Engineer: An arginine sits on a strand-adjacent loop of our target, a MoaD/ThiS family protein from Thermoprotei, two places before a tyrosine.

The target is: MIRLHGILREESNTRELIVEGRCLTEVIEKLPESVRKVIMKYSQYLLILVNGKRVYDLTAVLEDNDIVDMIPPAGGGIL

The starting antibody Fv is: VH: QVQLQETGGGLVQPGGSMKISCVTSGFSLSNSFMSWVRQSPGKGLEWVAEIISYEPIETTYYAPSVKGRFTVSRDDSQNMVYLQMNNLRAEDTGIYYCAQDLGNGAIFAYWGQGTTVTVSS VL: DIVLTQTPLTLPVSPGQRATISCRASQSLQTSLGTYLNWYQQKPGQPPKLLVHAVSNLASGVPARFSGSGSGTDFTLTIHPVEPEDFATYYCQQGSRLPATFGGGTKLEIK

The two are predicted to dock like this:
Amino acid sequence: MIRLHGILREESNTRELIVEGRCLTEVIEKLPESVRKVIMKYSQYLLILVNGKRVYDLTAVLEDNDIVDMIPPAGGGIL
Amino acid sequence: QVQLQETGGGLVQPGGSMKISCVTSGFSLSNSFMSWVRQSPGKGLEWVAEIISYEPIETTYYAPSVKGRFTVSRDDSQNMVYLQMNNLRAEDTGIYYCAQDLGNGAIFAYWGQGTTVTVSS
Amino acid sequence: DIVLTQTPLTLPVSPGQRATISCRASQSLQTSLGTYLNWYQQKPGQPPKLLVHAVSNLASGVPARFSGSGSGTDFTLTIHPVEPEDFATYYCQQGSRLPATFGGGTKLEIK
């Protein structure tokens, strides 16, 4: 299950969805185009959690019932 | 303006416990990525723990050296981040900083002045 | 855990010269989302200060004489020209893989 937060949720009009895939790369490819476009728009700035654990490698193997949270950057671009 | 100030350090015996605090301002703790980083002459700079908050999500992570002994938490109403340290060891001695992470790769953009924890008999 | 090895441990330079500090990672820091190798400056009695993030991006207010470069396992911080206020200790840090880890530091000293 993929959960979208903040501006990802608002711009995609999607809170969560269930998608099959062996890794995040496959899961992202299987998303509806409207959702995938929003994710790719912010991809450089996302924090991705798998079962509450921070993940940087989209090719890492997912298991059934894994929960993926996609979180947009906190703070106002202070850099 | 982001400001961070640590308090609560001091001397503690091995096996003892201590709770240190970080007073925050200039951002919302309920949508923030905060870490504790410590510095010692023997081990240099070492990431200790993080608390990632994005309502309703809150998750914590710990370095292997402290997992099971340390607990990170927050209190939004008081703008506080806490580190509860139990079963302290000599190697836990150091200056403890709270830092704000930008959330795109553990980028510690803002640091407090630090508080010193000394574990000695 | 990823080990970051900085060289040299001490770097004597004169003001106006070029300083180059190396950081080598025990494994690649490249991820699908970016390469998260950061640089910090620390002066005695102060916390670390972020200079460069994600290899080559200068933090706000950092002078253009600082630059970062590198990829994979090999990264550099360059200061040119070195100014008197730049004498400090410099740390690399990776955020590409959990747990985040730091290099051992390079002390930039007046020659």
């Amino acid at each position: 299950m993929i959960r979208l937060h903040g501006i990802l949720r608002e711009e995609s009009n999607t809170r969560e969805l269930i998608v099959e895939g062996r890794c995040l790369t496959e899961v992202i490819e299987k998303l509806p185009e409207s959702v995938r476009k929003v994710i790719m728009k912010y991809s450089q700035y996302l924090l991705i959690l798998v079962n509450g654990k921070r993940v940087y490698d989209l090719t890492a193997v997912l298991e059934d019932n894994d929960i993926v949270d996609m979180i947009p950057p906190a703070g106002g671009g202070i850099l | 303006q982001v400001q961070l100030q640590e308090t609560g350090g001091g001397l503690v015996q091995p096996g003892g416990s201590m709770k240190i605090s970080c007073v925050t301002s200039g951002f919302s703790l309920s949508n923030s990525f905060m870490s504790w980083v410590r510095q010692s002459p023997g081990k240099g700079l070492e990431w200790v723990a993080e608390i990632i908050s994005y309502e309703p999500i809150e998750t914590t992570y710990y370095a292997p050296s402290v997992k099971g002994r340390f607990t990170v938490s927050r209190d939004d109403s008081q703008n506080m981040v806490y580190l509860q340290m139990n079963n302290l060891r000599a190697e836990d001695t150091g200056i403890y900083y709270c830092a704000q992470d930008l959330g795109n790769g553990a980028i510690f953009a803002y640091w407090g002045q630090g508080t010193t924890v000394t574990v000695s008999s | 855990d990823i080990v970051l090895t900085q060289t040299p441990l001490t770097l004597p330079v004169s003001p106006g010269q070029r300083a180059t500090i190396s950081c080598r990672a025990s494994q690649s820091l490249q991820t699908s989302l970016g390469t998260y190798l950061n640089w910090y400056q620390q002066k005695p009695g102060q916390p670390p200060k972020l200079l460069v993030h994600a290899v080559s991006n200068l933090a706000s207010g950092v002078p253009a004489r600082f630059s970062g470069s590198g990829s994979g396992t090999d990264f550099t911080l360059t200061i040119h020209p070195v100014e008197p206020e730049d004498f400090a200790t410099y740390y690399c840090q990776q955020g590409s893989r959990l747990p985040a880890t730091f290099g051992g530091g390079t002390k930039l000293e007046i020659k």

Analyst: That arginine is R54. Target residues go unprefixed, while H: and L: mark the binder's heavy and light chains, each numbered sequentially. All structures and outcomes here are computed, so real binding may differ.

Engineer: Any binding benefit from L:T31→N/L:G95→T?

Analyst: The start has no reliable pose, so neither old residue has assignable contacts. No benefit is predicted, and no harm. The pose stays uncertain, and the start remains the baseline.

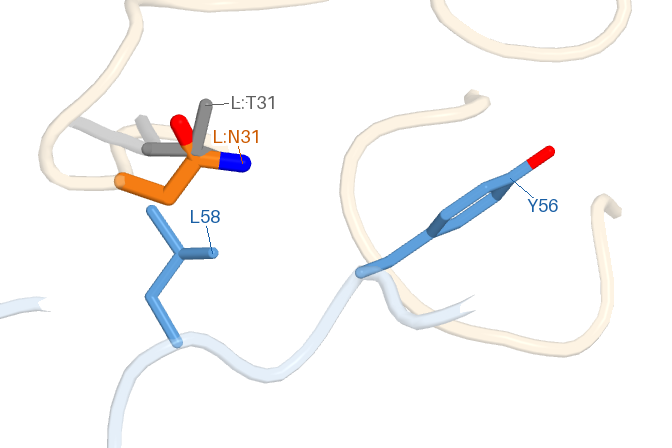
L:T31→N near Y56 and L58, with the old binder laid onto the new pose (old side chain gray, new orange, target blue). Each close-up shows one of several predicted models, with close polar atoms joined by dashes; the discussion ignores those that don't recur across predictions.

Engineer: With H:L102→F/H:G103→M, does the binder become less sticky?

Analyst: The old contacts are again unknown. No, it is predicted to become stickier, and this is the new baseline. H:F102 lies against the target's tail at G77, I78 and L79. H:M103 meets Y45, P73 and L79, and its backbone hydrogen-bonds to R54. Together, the larger hydrophobic side chains probably anchor CDR-H3.

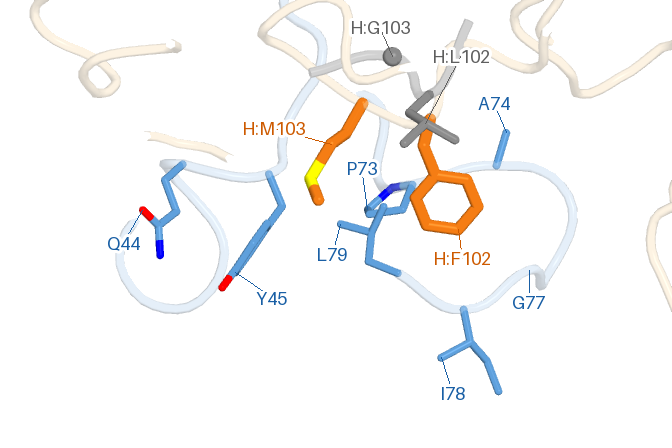
H:L102→F/H:G103→M with Y45, P73, G77, I78 and L79.

Engineer: Is the H:F33→Q/L:S32→D mutant expected to bind less well than the baseline?

Analyst: H:F33 touches L47, I71 and A74; L:S32 hydrogen-bonds to D57 and touches L58. No, better binding is predicted, so both mutations carry forward. H:Q33 keeps only L47, which H:Y54 and H:N104 now also reach. L:D32 pairs backbones with Y56 and hydrogen-bonds with D57 and L58. Those bonds may outweigh its like charge beside D57, though neither mutation is isolated.

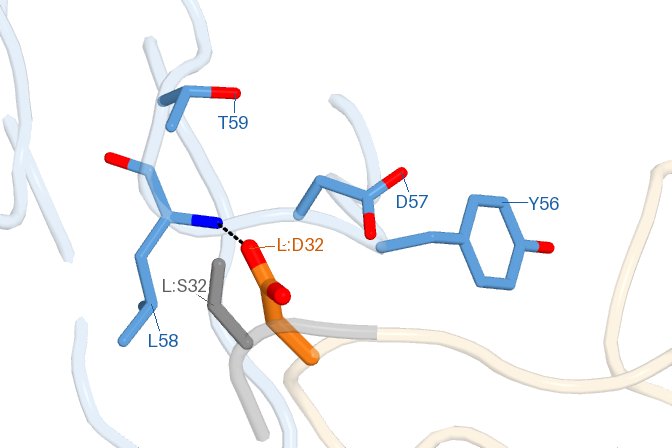
L:S32→D beside Y56, D57, L58 and T59.

Engineer: Explain what L:T31→V/L:S96→E does to binding.

Analyst: L:T31 rests on Y56, which L:S96 only grazes. The pair greatly impairs predicted binding and is dropped. L:V31 has no lasting contact, L:E96 still only grazes Y56, and L:D32 loses its bond and packing with D57. CDR-L1 appears to loosen.

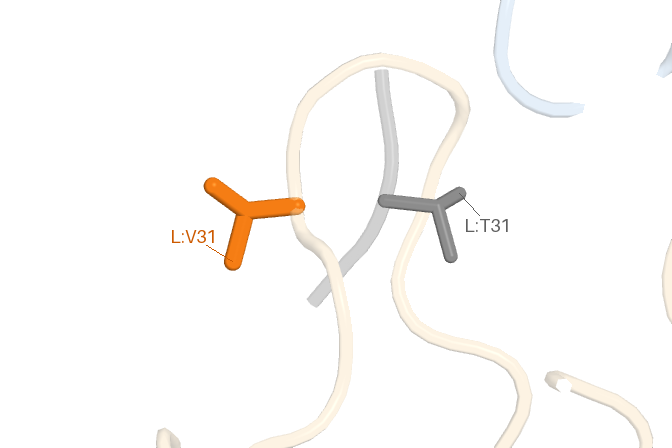
L:T31→V, with the old binder laid onto the new pose and no target residue close enough to draw.

Engineer: H:F102→L/L:D32→S: good idea or bad for binding?

Analyst: H:F102 covers G77 and L79, while L:D32 holds Y56 through L58. Bad idea: modelled binding drops sharply, and the baseline stands. No reliable pose remains, perhaps because two separate anchors weaken at once.

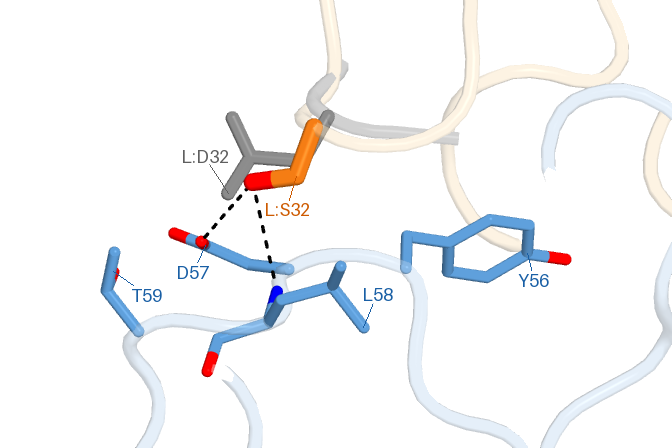
L:D32→S with the target loop from Y56 to T59.

Engineer: Any benefit from L:T31→R/L:D32→S?

Analyst: Both old residues contact Y56, and L:D32 also holds D57 and L58. None; the pair is a predicted liability and is not kept. L:R31 forms a salt bridge with D57, and L:S32 hydrogen-bonds there too. However, the backbone pairing with Y56 goes, along with H:D101's bridge to R54 and H:M103's contact with P73, which may cost more than the new bridge earns.

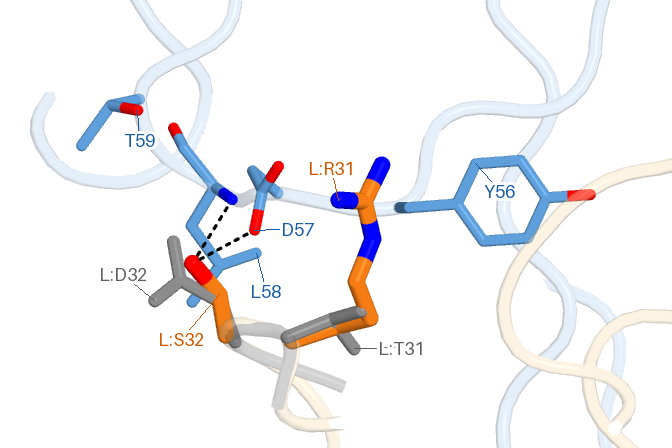
L:T31→R/L:D32→S near Y56, D57 and L58.

Engineer: Does H:I57→V/H:A106→Y make the binder less sticky?

Analyst: H:I57 touches L49 and D69, and H:A106 scarcely reaches R54. No, it is computed to be stickier and becomes the baseline. H:V57 keeps only D69, while H:Y106 lies against R54 and hydrogen-bonds to it. H:Y61 gains a bond to G52, and H:N104 one to Y56. Tyrosine plausibly suits arginine by offering both a ring and a hydroxyl, though the valine may contribute.

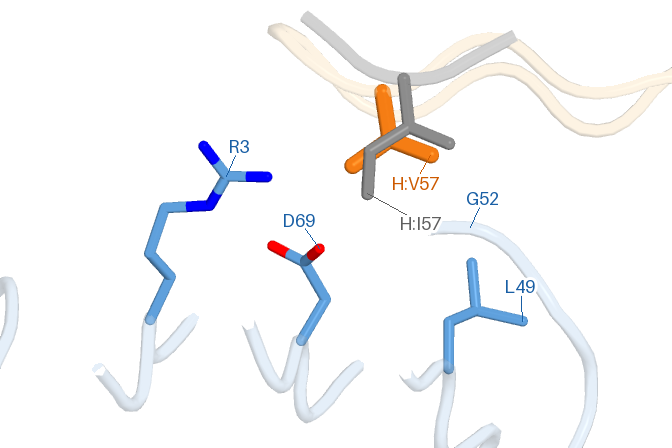
H:I57→V among R3, L49, G52 and D69.

Engineer: Should we expect H:P56→Q/H:N104→M to bind less well?

Analyst: H:P56 touches R3. H:N104 touches L47 and Y56 and hydrogen-bonds to R54, V55 and Y56. No, better binding is expected, and both join the baseline. H:Q56 adds a backbone bond to R3. H:M104 gives up the V55 bond but keeps the others and spreads across L47, I48, R54 and Y56. Nearby, H:E55 gains salt bridges to R9 and R15. Removing proline may free CDR-H2, while methionine seems suited to the hydrophobic strand.

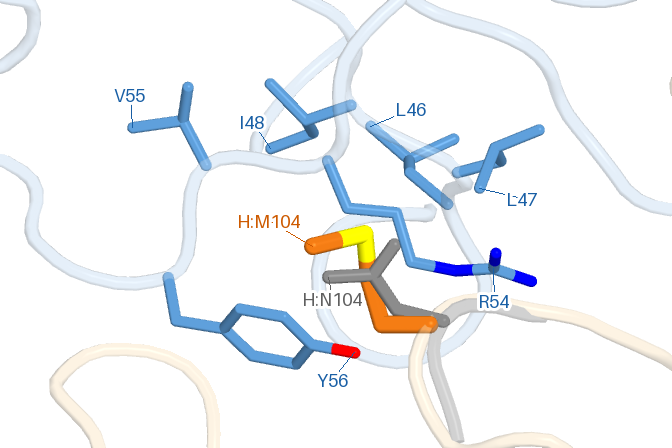
H:N104→M with L47, I48, R54, V55 and Y56.

Engineer: What does H:M103→G/L:D32→S do to binding?

Analyst: H:M103 sits against Y45 and L79, and L:D32 pairs backbones with Y56. Reverting them impairs predicted binding, so the baseline stays. Glycine keeps the backbone bond to R54 but has no side chain to pack, and serine loses the Y56 pairing. Either loss could be responsible.

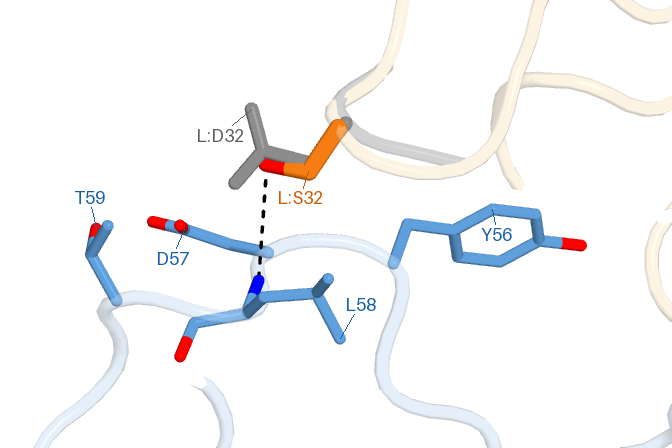
L:D32→S alongside Y56, D57 and L58.

Engineer: Is H:Q56→D/H:M103→Y a good idea or a bad one?

Analyst: H:Q56 engages R3, and H:M103 spans Y45 and L79. A bad one: computed binding drops, and neither is kept. H:D56 hardly reaches R3 despite its opposite charge. H:Y103 trades L79 for P73, and H:Y110 loses its contact with G77 and its bond to I78. The rigid ring may disturb the tail, though weaker R3 contact could also matter.

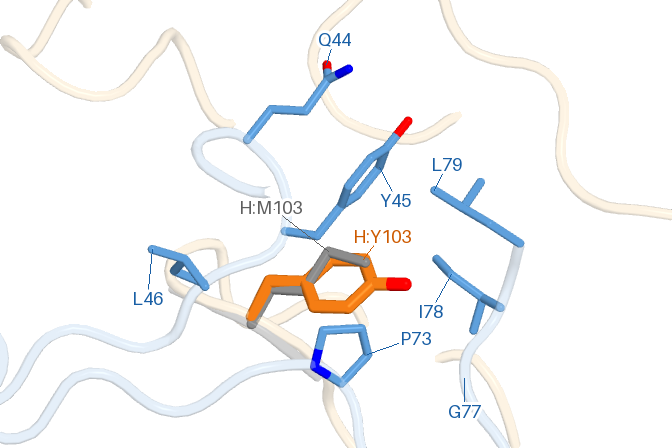
H:M103→Y with Y45, P73 and the tail from G77 to L79.

Engineer: Any binding benefit from H:Q56→D/H:Y106→R?

Analyst: The old residues hydrogen-bond to R3 and R54, respectively. None; this is a severe predicted liability, and the baseline holds. The mutant has no dependable pose. Since H:D56 still allows one in the previous mutant, repulsion between H:R106 and R54 is the likelier cause.

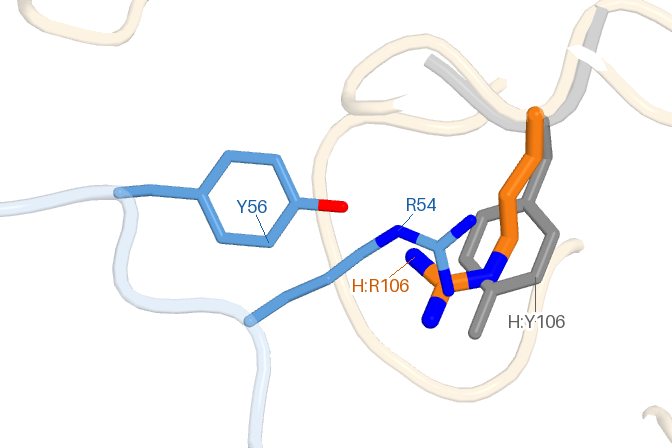
H:Y106→R near R54 and Y56, with the mutant laid onto the earlier design's pose.

Engineer: With H:E50→T/L:L33→P, is the binder less sticky?

Analyst: H:E50 forms a salt bridge with R54, and L:L33 nestles among I48, Y56 and L58. Yes, it is predicted to be far less sticky and is set aside. Its placement becomes uncertain. Threonine removes a countercharge and proline may distort CDR-L1, but their effects cannot be separated.

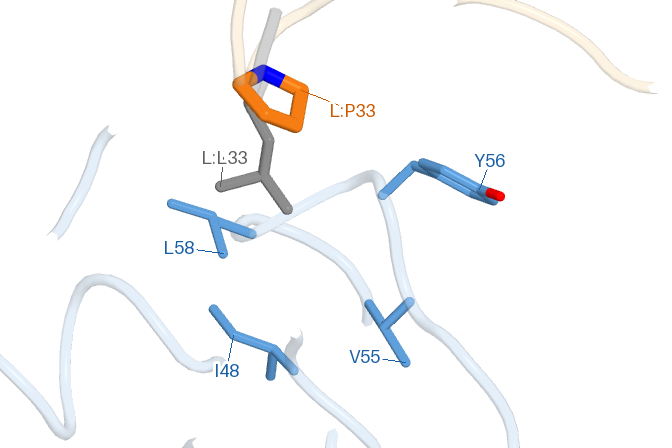
L:L33→P among I48, V55, Y56 and L58.

Engineer: Is H:Q56→I/H:Y110→G expected to bind the target less well than the baseline?

Analyst: H:Q56 bonds to R3, while H:Y110 covers G77 and I78 and bonds to the I78 backbone. Yes, predicted binding is weaker, leaving the baseline unchanged. H:I56 touches R3 without the bond, H:G110 makes no lasting contact, and H:E55 loses R15. New contacts with H5, K53 and Y56 apparently fail to compensate.

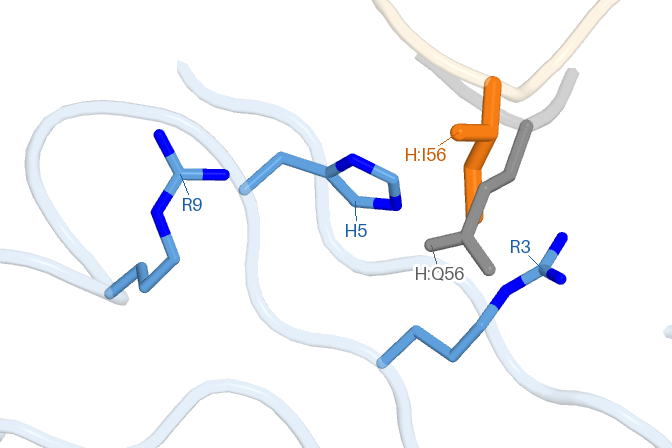
H:Q56→I near the target's R3, H5 and R9.

Engineer: Explain the effect of H:F102→Y/L:S96→R.

Analyst: H:F102 lies on G77 and L79, and L:S96 brushes Y56. The pair greatly impairs modelled binding and is discarded. H:Y102 keeps that packing and adds a bond to the G77 backbone, while L:R96 remains marginal. Elsewhere, contacts with R3, D57 and L79 slip, but these changes do not readily explain so large a drop.

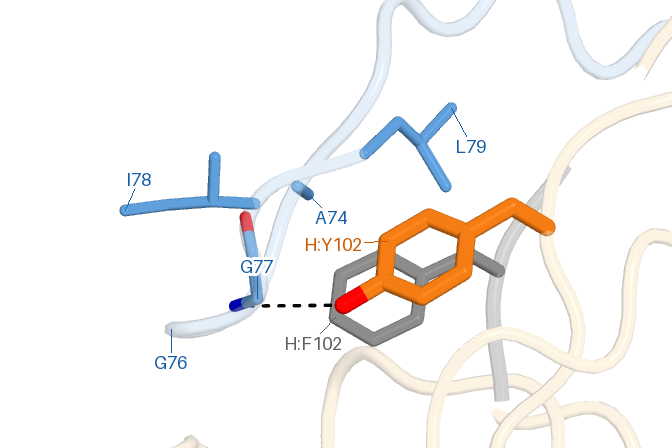
H:F102→Y with A74, G76, G77, I78 and L79.

Engineer: H:E55→Q/L:T31→Q: good idea or bad?

Analyst: H:E55 bridges R9 and R15, and L:T31 rests on Y56. Bad idea; predicted affinity falls, so the baseline remains. H:Q55 manages only a hydrogen bond to R9. L:Q31 still touches Y56, but L:D32 and L:L33 lose their hold there. Both the missing charge and a shifted CDR-L1 may contribute.

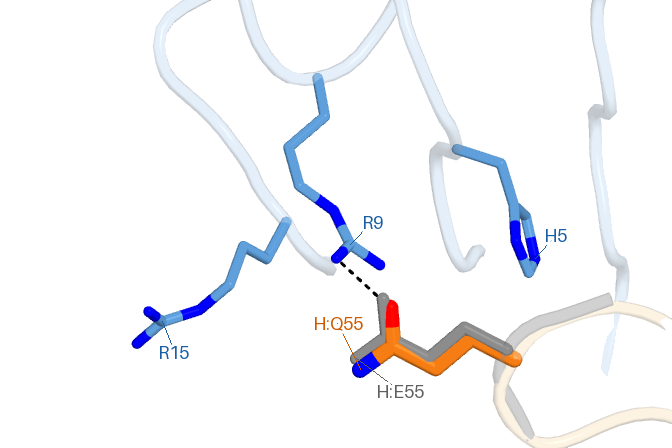
H:E55→Q beside the target's H5, R9 and R15.

Engineer: Any benefit from H:T59→S/H:Y106→R?

Analyst: H:T59 only skims G52, whereas H:Y106 holds R54. None; it is a large predicted liability and is not adopted. Both mutants carrying H:R106 lack a reliable pose, which strengthens the inference that positive charge beside R54 is harmful.

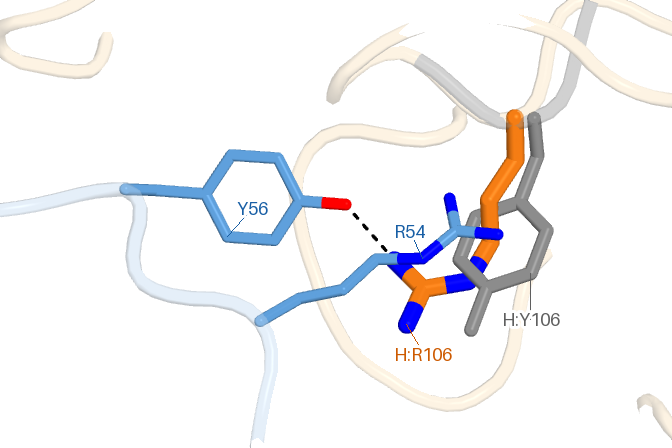
H:Y106→R with R54 and Y56.

Engineer: Which design comes out best overall?

Analyst: The baseline carrying H:F33→Q/H:P56→Q/H:I57→V/H:L102→F/H:G103→M/H:N104→M/H:A106→Y/L:S32→D. It has a confidently modelled interface and is predicted to bind far better than the start.

Its sequence is: VH: QVQLQETGGGLVQPGGSMKISCVTSGFSLSNSQMSWVRQSPGKGLEWVAEIISYEQVETTYYAPSVKGRFTVSRDDSQNMVYLQMNNLRAEDTGIYYCAQDFMMGYIFAYWGQGTTVTVSS VL: DIVLTQTPLTLPVSPGQRATISCRASQSLQTDLGTYLNWYQQKPGQPPKLLVHAVSNLASGVPARFSGSGSGTDFTLTIHPVEPEDFATYYCQQGSRLPATFGGGTKLEIK

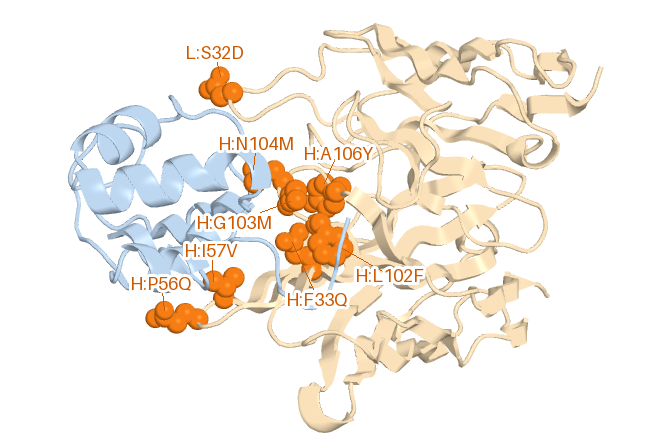
The final complex, with the target pale blue, the binder pale orange and side chains that differ from the start as orange spheres.

Engineer: What does this target want from a binder?

Analyst: The predictions favor surrounding R54 with acids at H:E50 and H:D101, a tyrosine at H:Y106, and backbone bonds from CDR-H3. They favor large hydrophobic or aromatic side chains on the tail, as with H:F102, H:M103 and H:Y110, and flexible H:M104 over L47 and I48. The loop from Y56 to L58 is best served by small, polar L:T31 and L:D32 beside hydrophobic L:L33. Acidic H:E55 suits R9 and R15, while H:Q56 meets R3.

They disfavor positive charge beside R54, trimming the side chains that hold the tail, and disturbing the backbone pairing with Y56. Both mutants with a charge replacing L:S96 also fare poorly. Because the mutations come in pairs, each preference at a single position remains an inference.